The target is an HTH LysR-type domain-containing protein from Kozakia baliensis: MDTRRLAAFIKVVDVGSVTRAASLLHIAQPALSQQMVALEGEFRQKLLIRSPRGVSLTPAGRALYHHAHIMLRQEAEARRSVSQPGLVVSGEVCVGLAPSSSATSLALPLLRKVRVSGVRTYGTKKVH

The starting design is a 94-residue minibinder: SKEKQKKLFKKTVKKLREILEEKKKEHPNYKYVLKAKKKESPNISFYEIYLAIRDGNNLVEDIQVGIDIEEETLYVSSNNKELKNIVFEIADEV

In silico complex, binder last:
């Protein structure tokens, strides 16, 4: 999974328009549209719904949006850690967010039940 | 309801700030960050909370919380399971 593609996905969702997001990212709209299709292909899930009113999210897209924010922060942290390689190597990325599995159907239950010392864990919870 | 999500946000920020102040007493030379905001966009409105504790550039501890208002769903990532559990306990209480 390409984190630049995830950042583009966040931009599309935040703006609500592929065309406007492409303009803001300084890339061609067909290229951005293809990146979104490729992301949907990677997860084998429809993430975005296009309509005359703009772009909206499927449930899978909504889940990916929140996980993308988490993953981008972890990428930034990994870059910081590599820039000053020290003795501390803890809190590595949790395997439960691996893109090779269906992120929507597997991630939510696995994230709530993963309890591994010294590693990063993720969890979700409905708040009714 | 939107009120439950707002209450969860406020209680979580308050609790994380308390924890951060206690940890400052133990390691006054570490760098401490607590950021909290409401993010609104055409498709999603959510609260975001981020706490990080660093020794220089080394991340000692963090927690990232997202609260999706319409989905009524809490998303948590942390390298400290105790912090994650505290946030889930708050969610159970609201």
């Amino acid at each position: 999974m390409d984190t630049r593609r995830l950042a583009a996905f966040i931009k599309v969702v935040d703006v609500g328009s592929v065309t406007r997001a492409a303009s803001l990212l300084h890339i061609a709209q067909p290229a951005l549209s293809q990146q979104m299709v490729a992301l949907e292909g990677e997860f084998r899930q429809k993430l975005l719904i296009r309509s005359p009113r703009g772009v909206s999210l499927t449930p899978a897209g909504r889940a990916l949006y929140h996980h993308a924010h988490i993953m981008l922060r972890q990428e930034a942290e990994a870059r910081r850690s590599v820039s000053q390689p020290g003795l501390v190597v803890s809190g590595e990325v949790c395997v439960g967010l691996a893109p090779s599995s269906s992120a929507t159907s597997l991630a939510l239950p696995l994230l709530r039940k993963v309890r591994v010392s010294g590693v990063r864990t993720y969890g979700t919870k409905k708040v009714h | 309801s939107k009120e439950k999500q707002k209450k969860l946000f406020k209680k979580t920020v308050k609790k994380l700030r308390e924890i951060l102040e206690e940890k400052k007493k133990e390691h006054p030379n570490y760098k401490y960050v607590l950021k909290a905001k409401k993010k609104e966009s055409p498709n999603i409105s959510f609260y975001e909370i981020y706490l990080a504790i660093r020794d220089g550039n080394n991340l000692v501890e963090d927690i990232q919380v997202g609260i999706d208002i319409e989905e009524e769903t809490l998303y948590v990532s942390s390298n400290n399971k105790e912090l994650k559990n505290i946030v889930f306990e708050i969610a159970d209480e609201v």

The binder's fourth strand pairs with the target's strand at T121 to K125, while its sheet and loops cover the target helix running from R62 to R80. Its first helix meets the target's V127 and H128. All structures here, and all verdicts on binding, come from computation rather than measurement. Substitutions are always in the binder, and each variant is compared with the parent sequence, the best design so far.

Q: Binder Q5 hydrogen-bonds to the backbone of target V127, and binder R54 forms a salt bridge with target E77 while lying against R80. What would you expect Q5->L with R54->T to do to binding?

A: Probably weaken it. L5 still touches target V127, but without the hydrogen bond, T54 makes no lasting contact, and the binder shifts. Losing the salt bridge may be the cost, though neither substitution is tested alone.

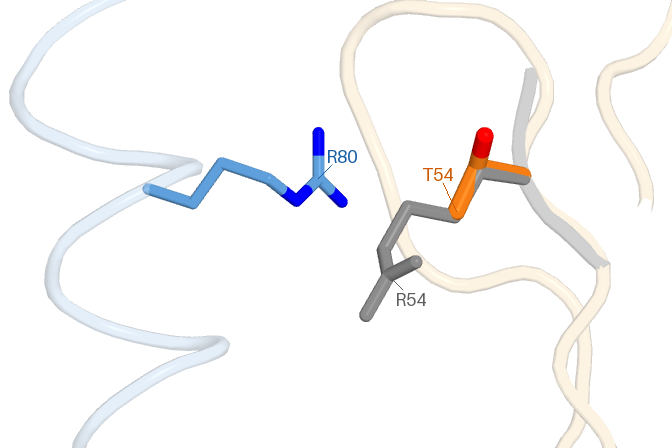
R54->T near target R80, with the old side chain gray, the new one orange and target residues blue. The close-ups each come from a single predicted structure, whose polar contacts are dashed; only those that persist from model to model count as bonds in the text.

Q: Binder K84 rests on target T121, and binder F88 on target G123 to K125. How should K84->Y with F88->Y rank against the parent sequence?

A: Level with it, by prediction. Y84 spreads over target T121 to G123, and Y88 hydrogen-bonds to the backbone of target G123 and T124. These extra contacts bring no evident gain.

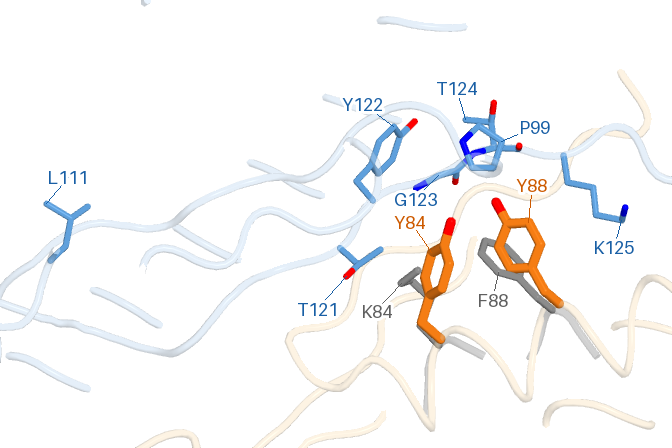
K84->Y and F88->Y beside target T121 to K125.

Q: Binder N79 leans on target R120, and binder K81 grazes target T121. Does N79->W with K81->Y raise, lower or preserve binding?

A: It is predicted to lower it. W79 covers target G118 to R120 and Y81 meets target T121, but hydrogen bonds to target R73 and H128 disappear. The bulky rings may disturb the fit elsewhere.

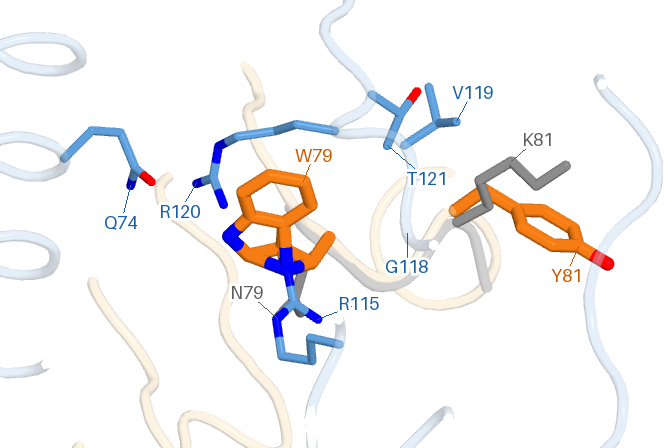
N79->W and K81->Y near target G118 to T121.

Q: Binder K4 and E72 both hydrogen-bond to target H128, and E72 pairs backbones with target V127. Would K4->S with E72->L give a stronger or weaker binder?

A: Neither; predicted binding is comparable. The bonds to target H128 go, but L72 keeps the backbone pairing, which suggests that the pairing matters more than the side chain.

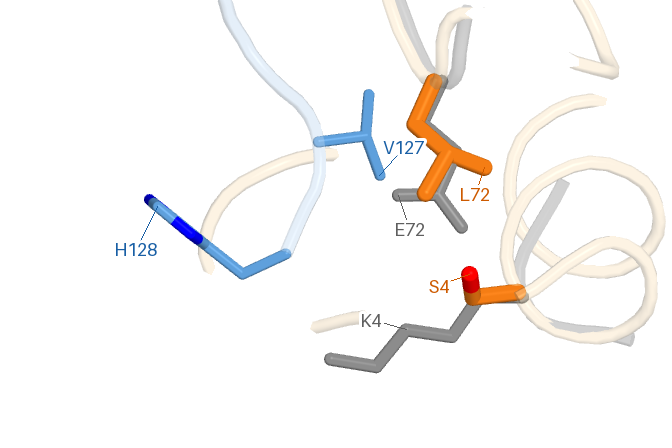
K4->S and E72->L by target V127 and H128.

Q: Binder D68 forms a salt bridge with target R62 and a hydrogen bond with H66, while binder S78 pairs backbones with target T121. What do you expect from D68->Q with S78->Y?

A: Probably much weaker binding. The variant cannot be placed reliably on the target, so its contacts are unknown. Removing the charge at 68 or crowding the paired strands with tyrosine could each be responsible.

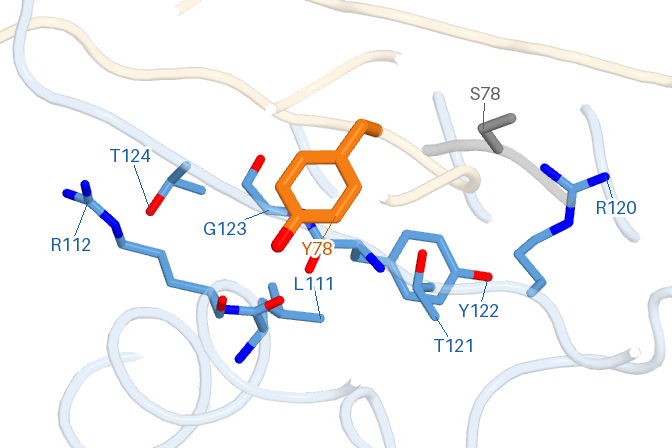
S78->Y, laid onto the parent's pose, near target R120 to T124.

Q: Binder I44 sits against target R62, Y65 and H66, and binder D62 forms a salt bridge with target R120. Where should I44->V with D62->N rank?

A: Above the parent sequence in predicted binding, so both substitutions carry forward. V44 touches only target Y65, N62 hydrogen-bonds to target R120, and binder S78 gains a hydrogen bond to target T121. The smaller valine may let the loop settle, but the contacts do not clearly explain the gain.

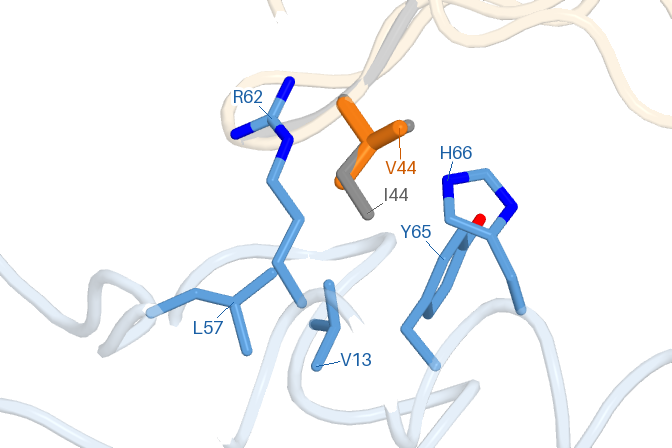
I44->V among target R62, Y65 and H66.

Q: Binder A52 just brushes target E77, while binder S77 touches target I70 and hydrogen-bonds to R120. Is binding raised, lowered or preserved by A52->H with S77->Q?

A: Lowered, in the model. H52 makes little contact, and Q77 reaches target I70, Q74 and V119 but drops the bond to R120. The binder shifts and its first helix loses bonds to target V127 and H128, perhaps because glutamine needs more room than serine.

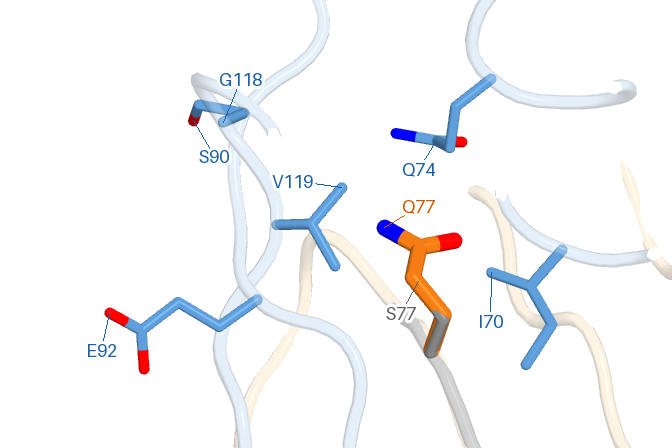
S77->Q near target I70, Q74 and V119.

Q: Binder Q5 still hydrogen-bonds to target V127, and binder Y75 lies on target H66 and T124. Would you call a variant with Q5->V and Y75->R stronger or weaker?

A: Neither, as computed. V5 touches target V127 without a hydrogen bond, and R75 lies on target H66 and Y122. Arginine's long side chain may supply packing much as the ring does.

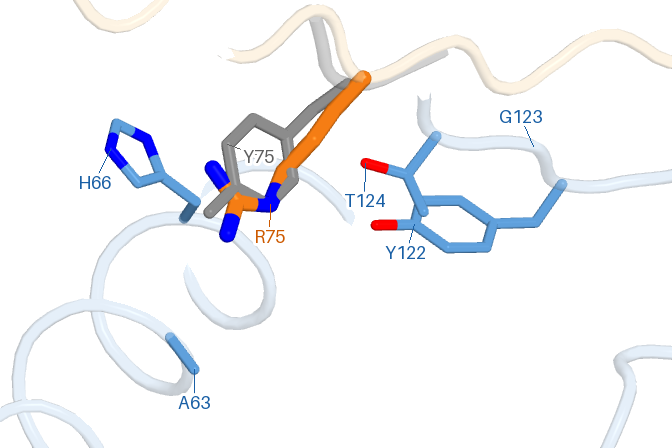
Y75->R near target H66, Y122 and T124.

Q: Binder E71 contacts target R62 and the target's K126, binder S77 contacts target I70 and R120, and binder K81 skims target T121. What might E71->A, S77->E and K81->Y do to binding?

A: Probably weaken it. A71 keeps the old contacts and Y81 adds little, while E77 gains a salt bridge with target R120 and a hydrogen bond to Q74. Burying a larger, charged group beside target I70 may cost more than these bonds return, and removing an acid near target R62 could also hurt.

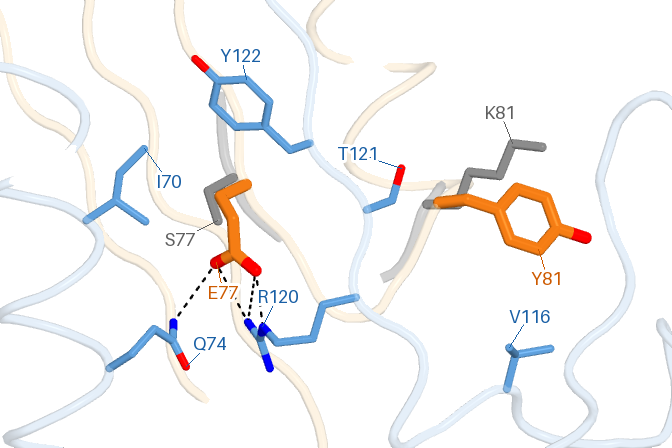
S77->E and K81->Y near target I70, Q74, R120 and T121.

Q: Binder E48 now only grazes target H69 and R73, and binder L59 rests on target E77. How should E48->G with L59->M rank?

A: Level with the parent sequence, by prediction. G48 has no lasting contact, and M59 takes leucine's place on target E77. The glutamate apparently contributes little here, and methionine is a similarly greasy replacement for leucine.

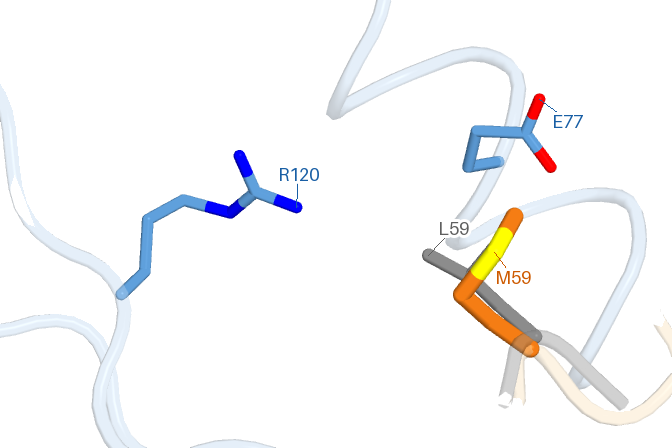
L59->M near target E77 and R120.

Q: Binder Y50 lies on target R73 and hydrogen-bonds to E77, while binder E71 sits against target R62. Does Y50->Q with E71->R raise, lower or preserve binding?

A: It lowers predicted binding sharply. Q50 bonds to target R73 but gives up E77, R71 brings a positive charge next to target R62, and the binder shifts. Repulsion is a plausible cause, as is losing the aromatic ring.

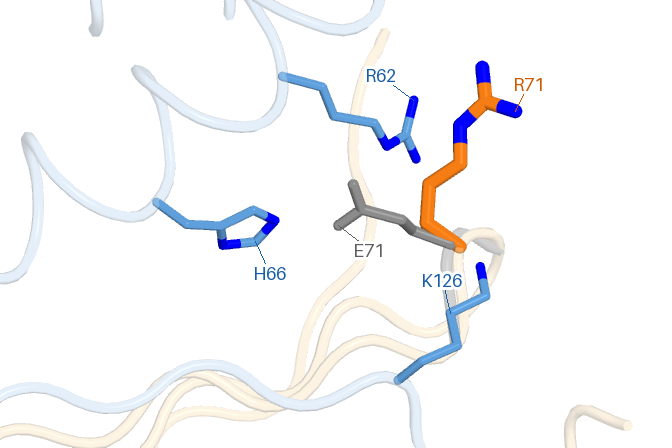
E71->R near target R62, H66 and K126.

Q: Binder K39 and E70 form salt bridges with target D14 and R62 respectively, and binder L59 touches target E77. Would K39->E, L59->Y and E70->R make a stronger or weaker binder?

A: Much weaker, the prediction says. E39 loses its contact, Y59 leaves target E77, and R70 faces the like charge of target R62. The charge reversals remove both salt bridges and probably account for much of the loss.

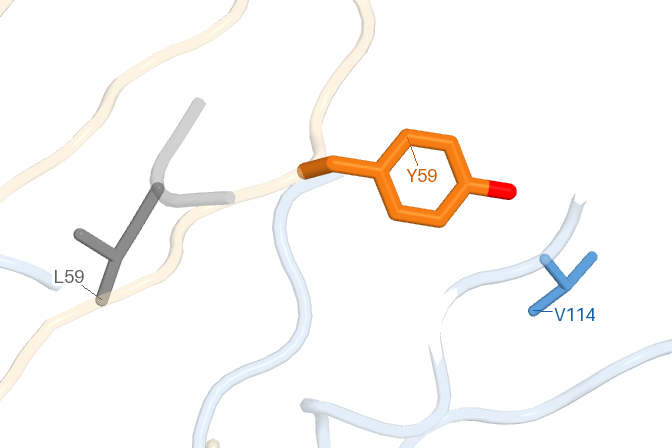
L59->Y near target V114.

Q: Binder E70 pairs with target R62, and binder S77 with target I70 and R120. What would you expect of E70->S with S77->F?

A: Probably weaker binding. S70 keeps a hydrogen bond to target R62 but no salt bridge. F77 touches target I70, Q74, R120 and Y122, yet the binder's first helix loses contacts with target V127. Every larger residue tried at 77 accompanies a loss, hinting at limited room, although none is tested alone.

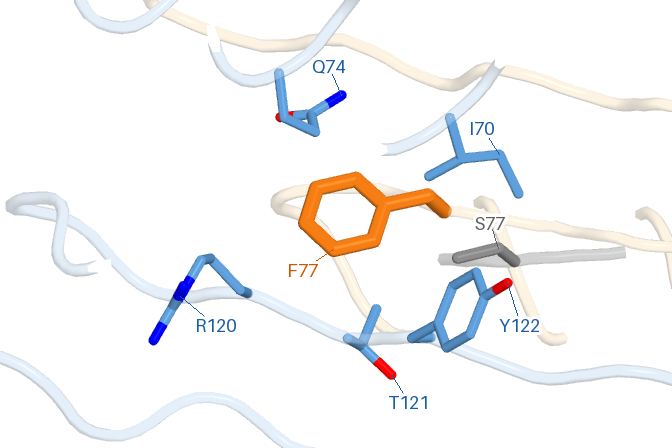
S77->F among target I70, Q74, R120 and Y122.

Q: Binder Q5 touches and hydrogen-bonds to target V127, while binder E48 hardly reaches target H69 and R73. Where should Q5->I with E48->D rank?

A: Above the parent sequence in predicted binding, and both substitutions are kept. I5 lies against target V127, and D48 forms a salt bridge with target R73. The shorter acid may hold its charge in a better place. Leucine and valine at 5 came with a loss and a tie, so greasiness there is no guarantee.

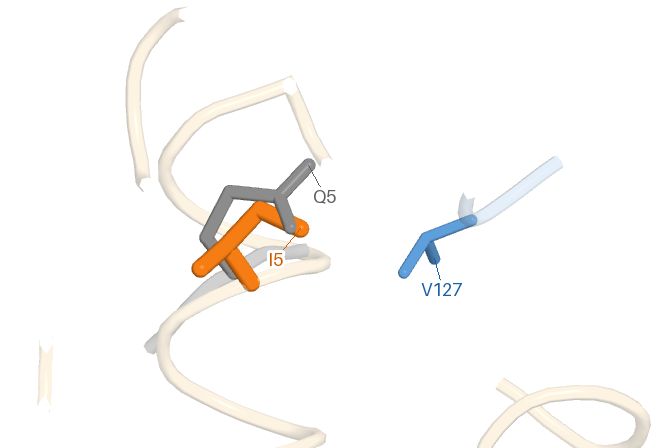
Q5->I beside target V127.

Q: Binder P42 brushes target D14 and V15, binder N62 hydrogen-bonds to target R120, and binder F88 covers target G123 to K125. Is binding raised, lowered or preserved by P42->K, N62->D and F88->M?

A: Raised, by prediction, and all three carry forward. K42 makes a backbone hydrogen bond with target D14 and lies on V15 and G16; unlike proline, it has a backbone NH to offer. The restored D62 regains its salt bridge with target R120 and bonds to Q74. M88 keeps the old packing and adds a backbone hydrogen bond to target K125. Any of these could contribute.

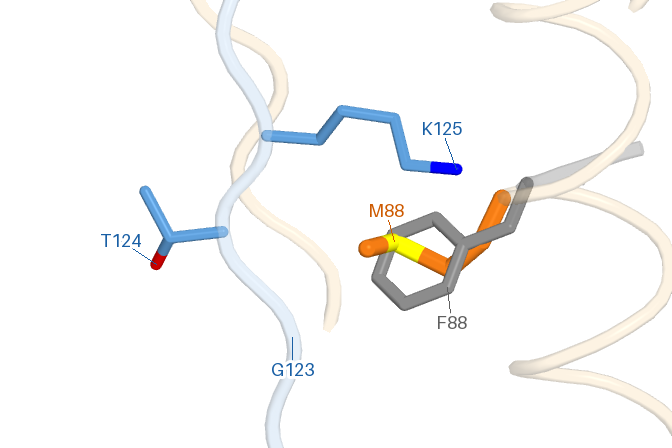
F88->M against target G123, T124 and K125.

Q: Binder L59 rests on target E77, binder D68 bonds to target R62 and H66, and binder N79 skims target V119 and R120. Would L59->Q, D68->E and N79->Q give a stronger or weaker binder?

A: Much weaker, as modelled, so the parent sequence stays. Q59 and Q79 make much the same contacts as before, and E68 keeps both bonds, but binder N43 and E70 lose theirs to target R62. The longer acid may disturb the arrangement around that arginine, and a polar residue at 59 may also cost something.

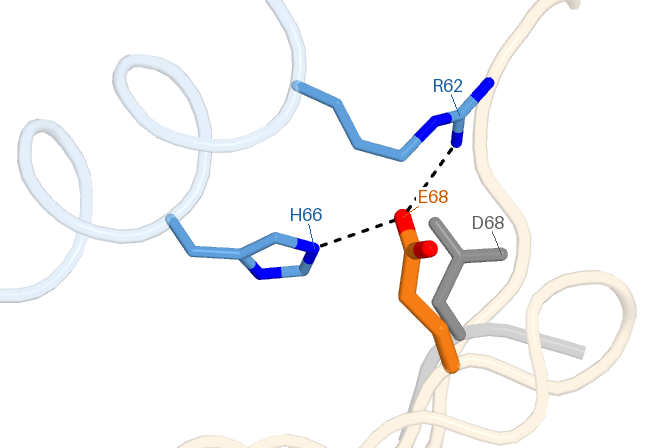
D68->E beside target R62 and H66.

The best design overall carries Q5->I, P42->K, I44->V, E48->D and F88->M, and its predicted binding is far better than the starting design's: SKEKIKKLFKKTVKKLREILEEKKKEHPNYKYVLKAKKKESKNVSFYDIYLAIRDGNNLVEDIQVGIDIEEETLYVSSNNKELKNIVMEIADEV

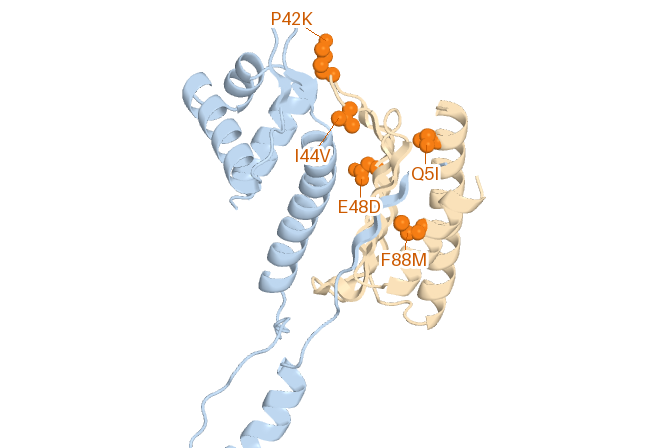
The final complex, with the target pale blue, the binder pale orange and side chains that differ from the start as orange spheres.

The predictions favor a binder that pairs its backbone with the target's strand, through binder positions 72, 74, 76 and 78, and complements the target's charges. They favor acids at binder 68 and 70 facing target R62, and aspartates at 48 and 62 facing target R73 and R120, though those last two positions tolerate neutral residues. Binder R54 meets target E77, and binder D92 meets target K125.

The favored packing comes from aromatic rings at binder 46 and 50 on the target helix, valine at 44, leucine or methionine at 59, isoleucine at 5 and methionine at 88. At binder 42, the best design has a residue whose backbone can bond to target D14.

The predictions disfavor positive charge near target R62, replacing binder D68 even with glutamate, and enlarging the serines at binder 77 and 78. Because substitutions always come in groups, these preferences are inferences, but more contacts alone do not reliably improve predicted binding.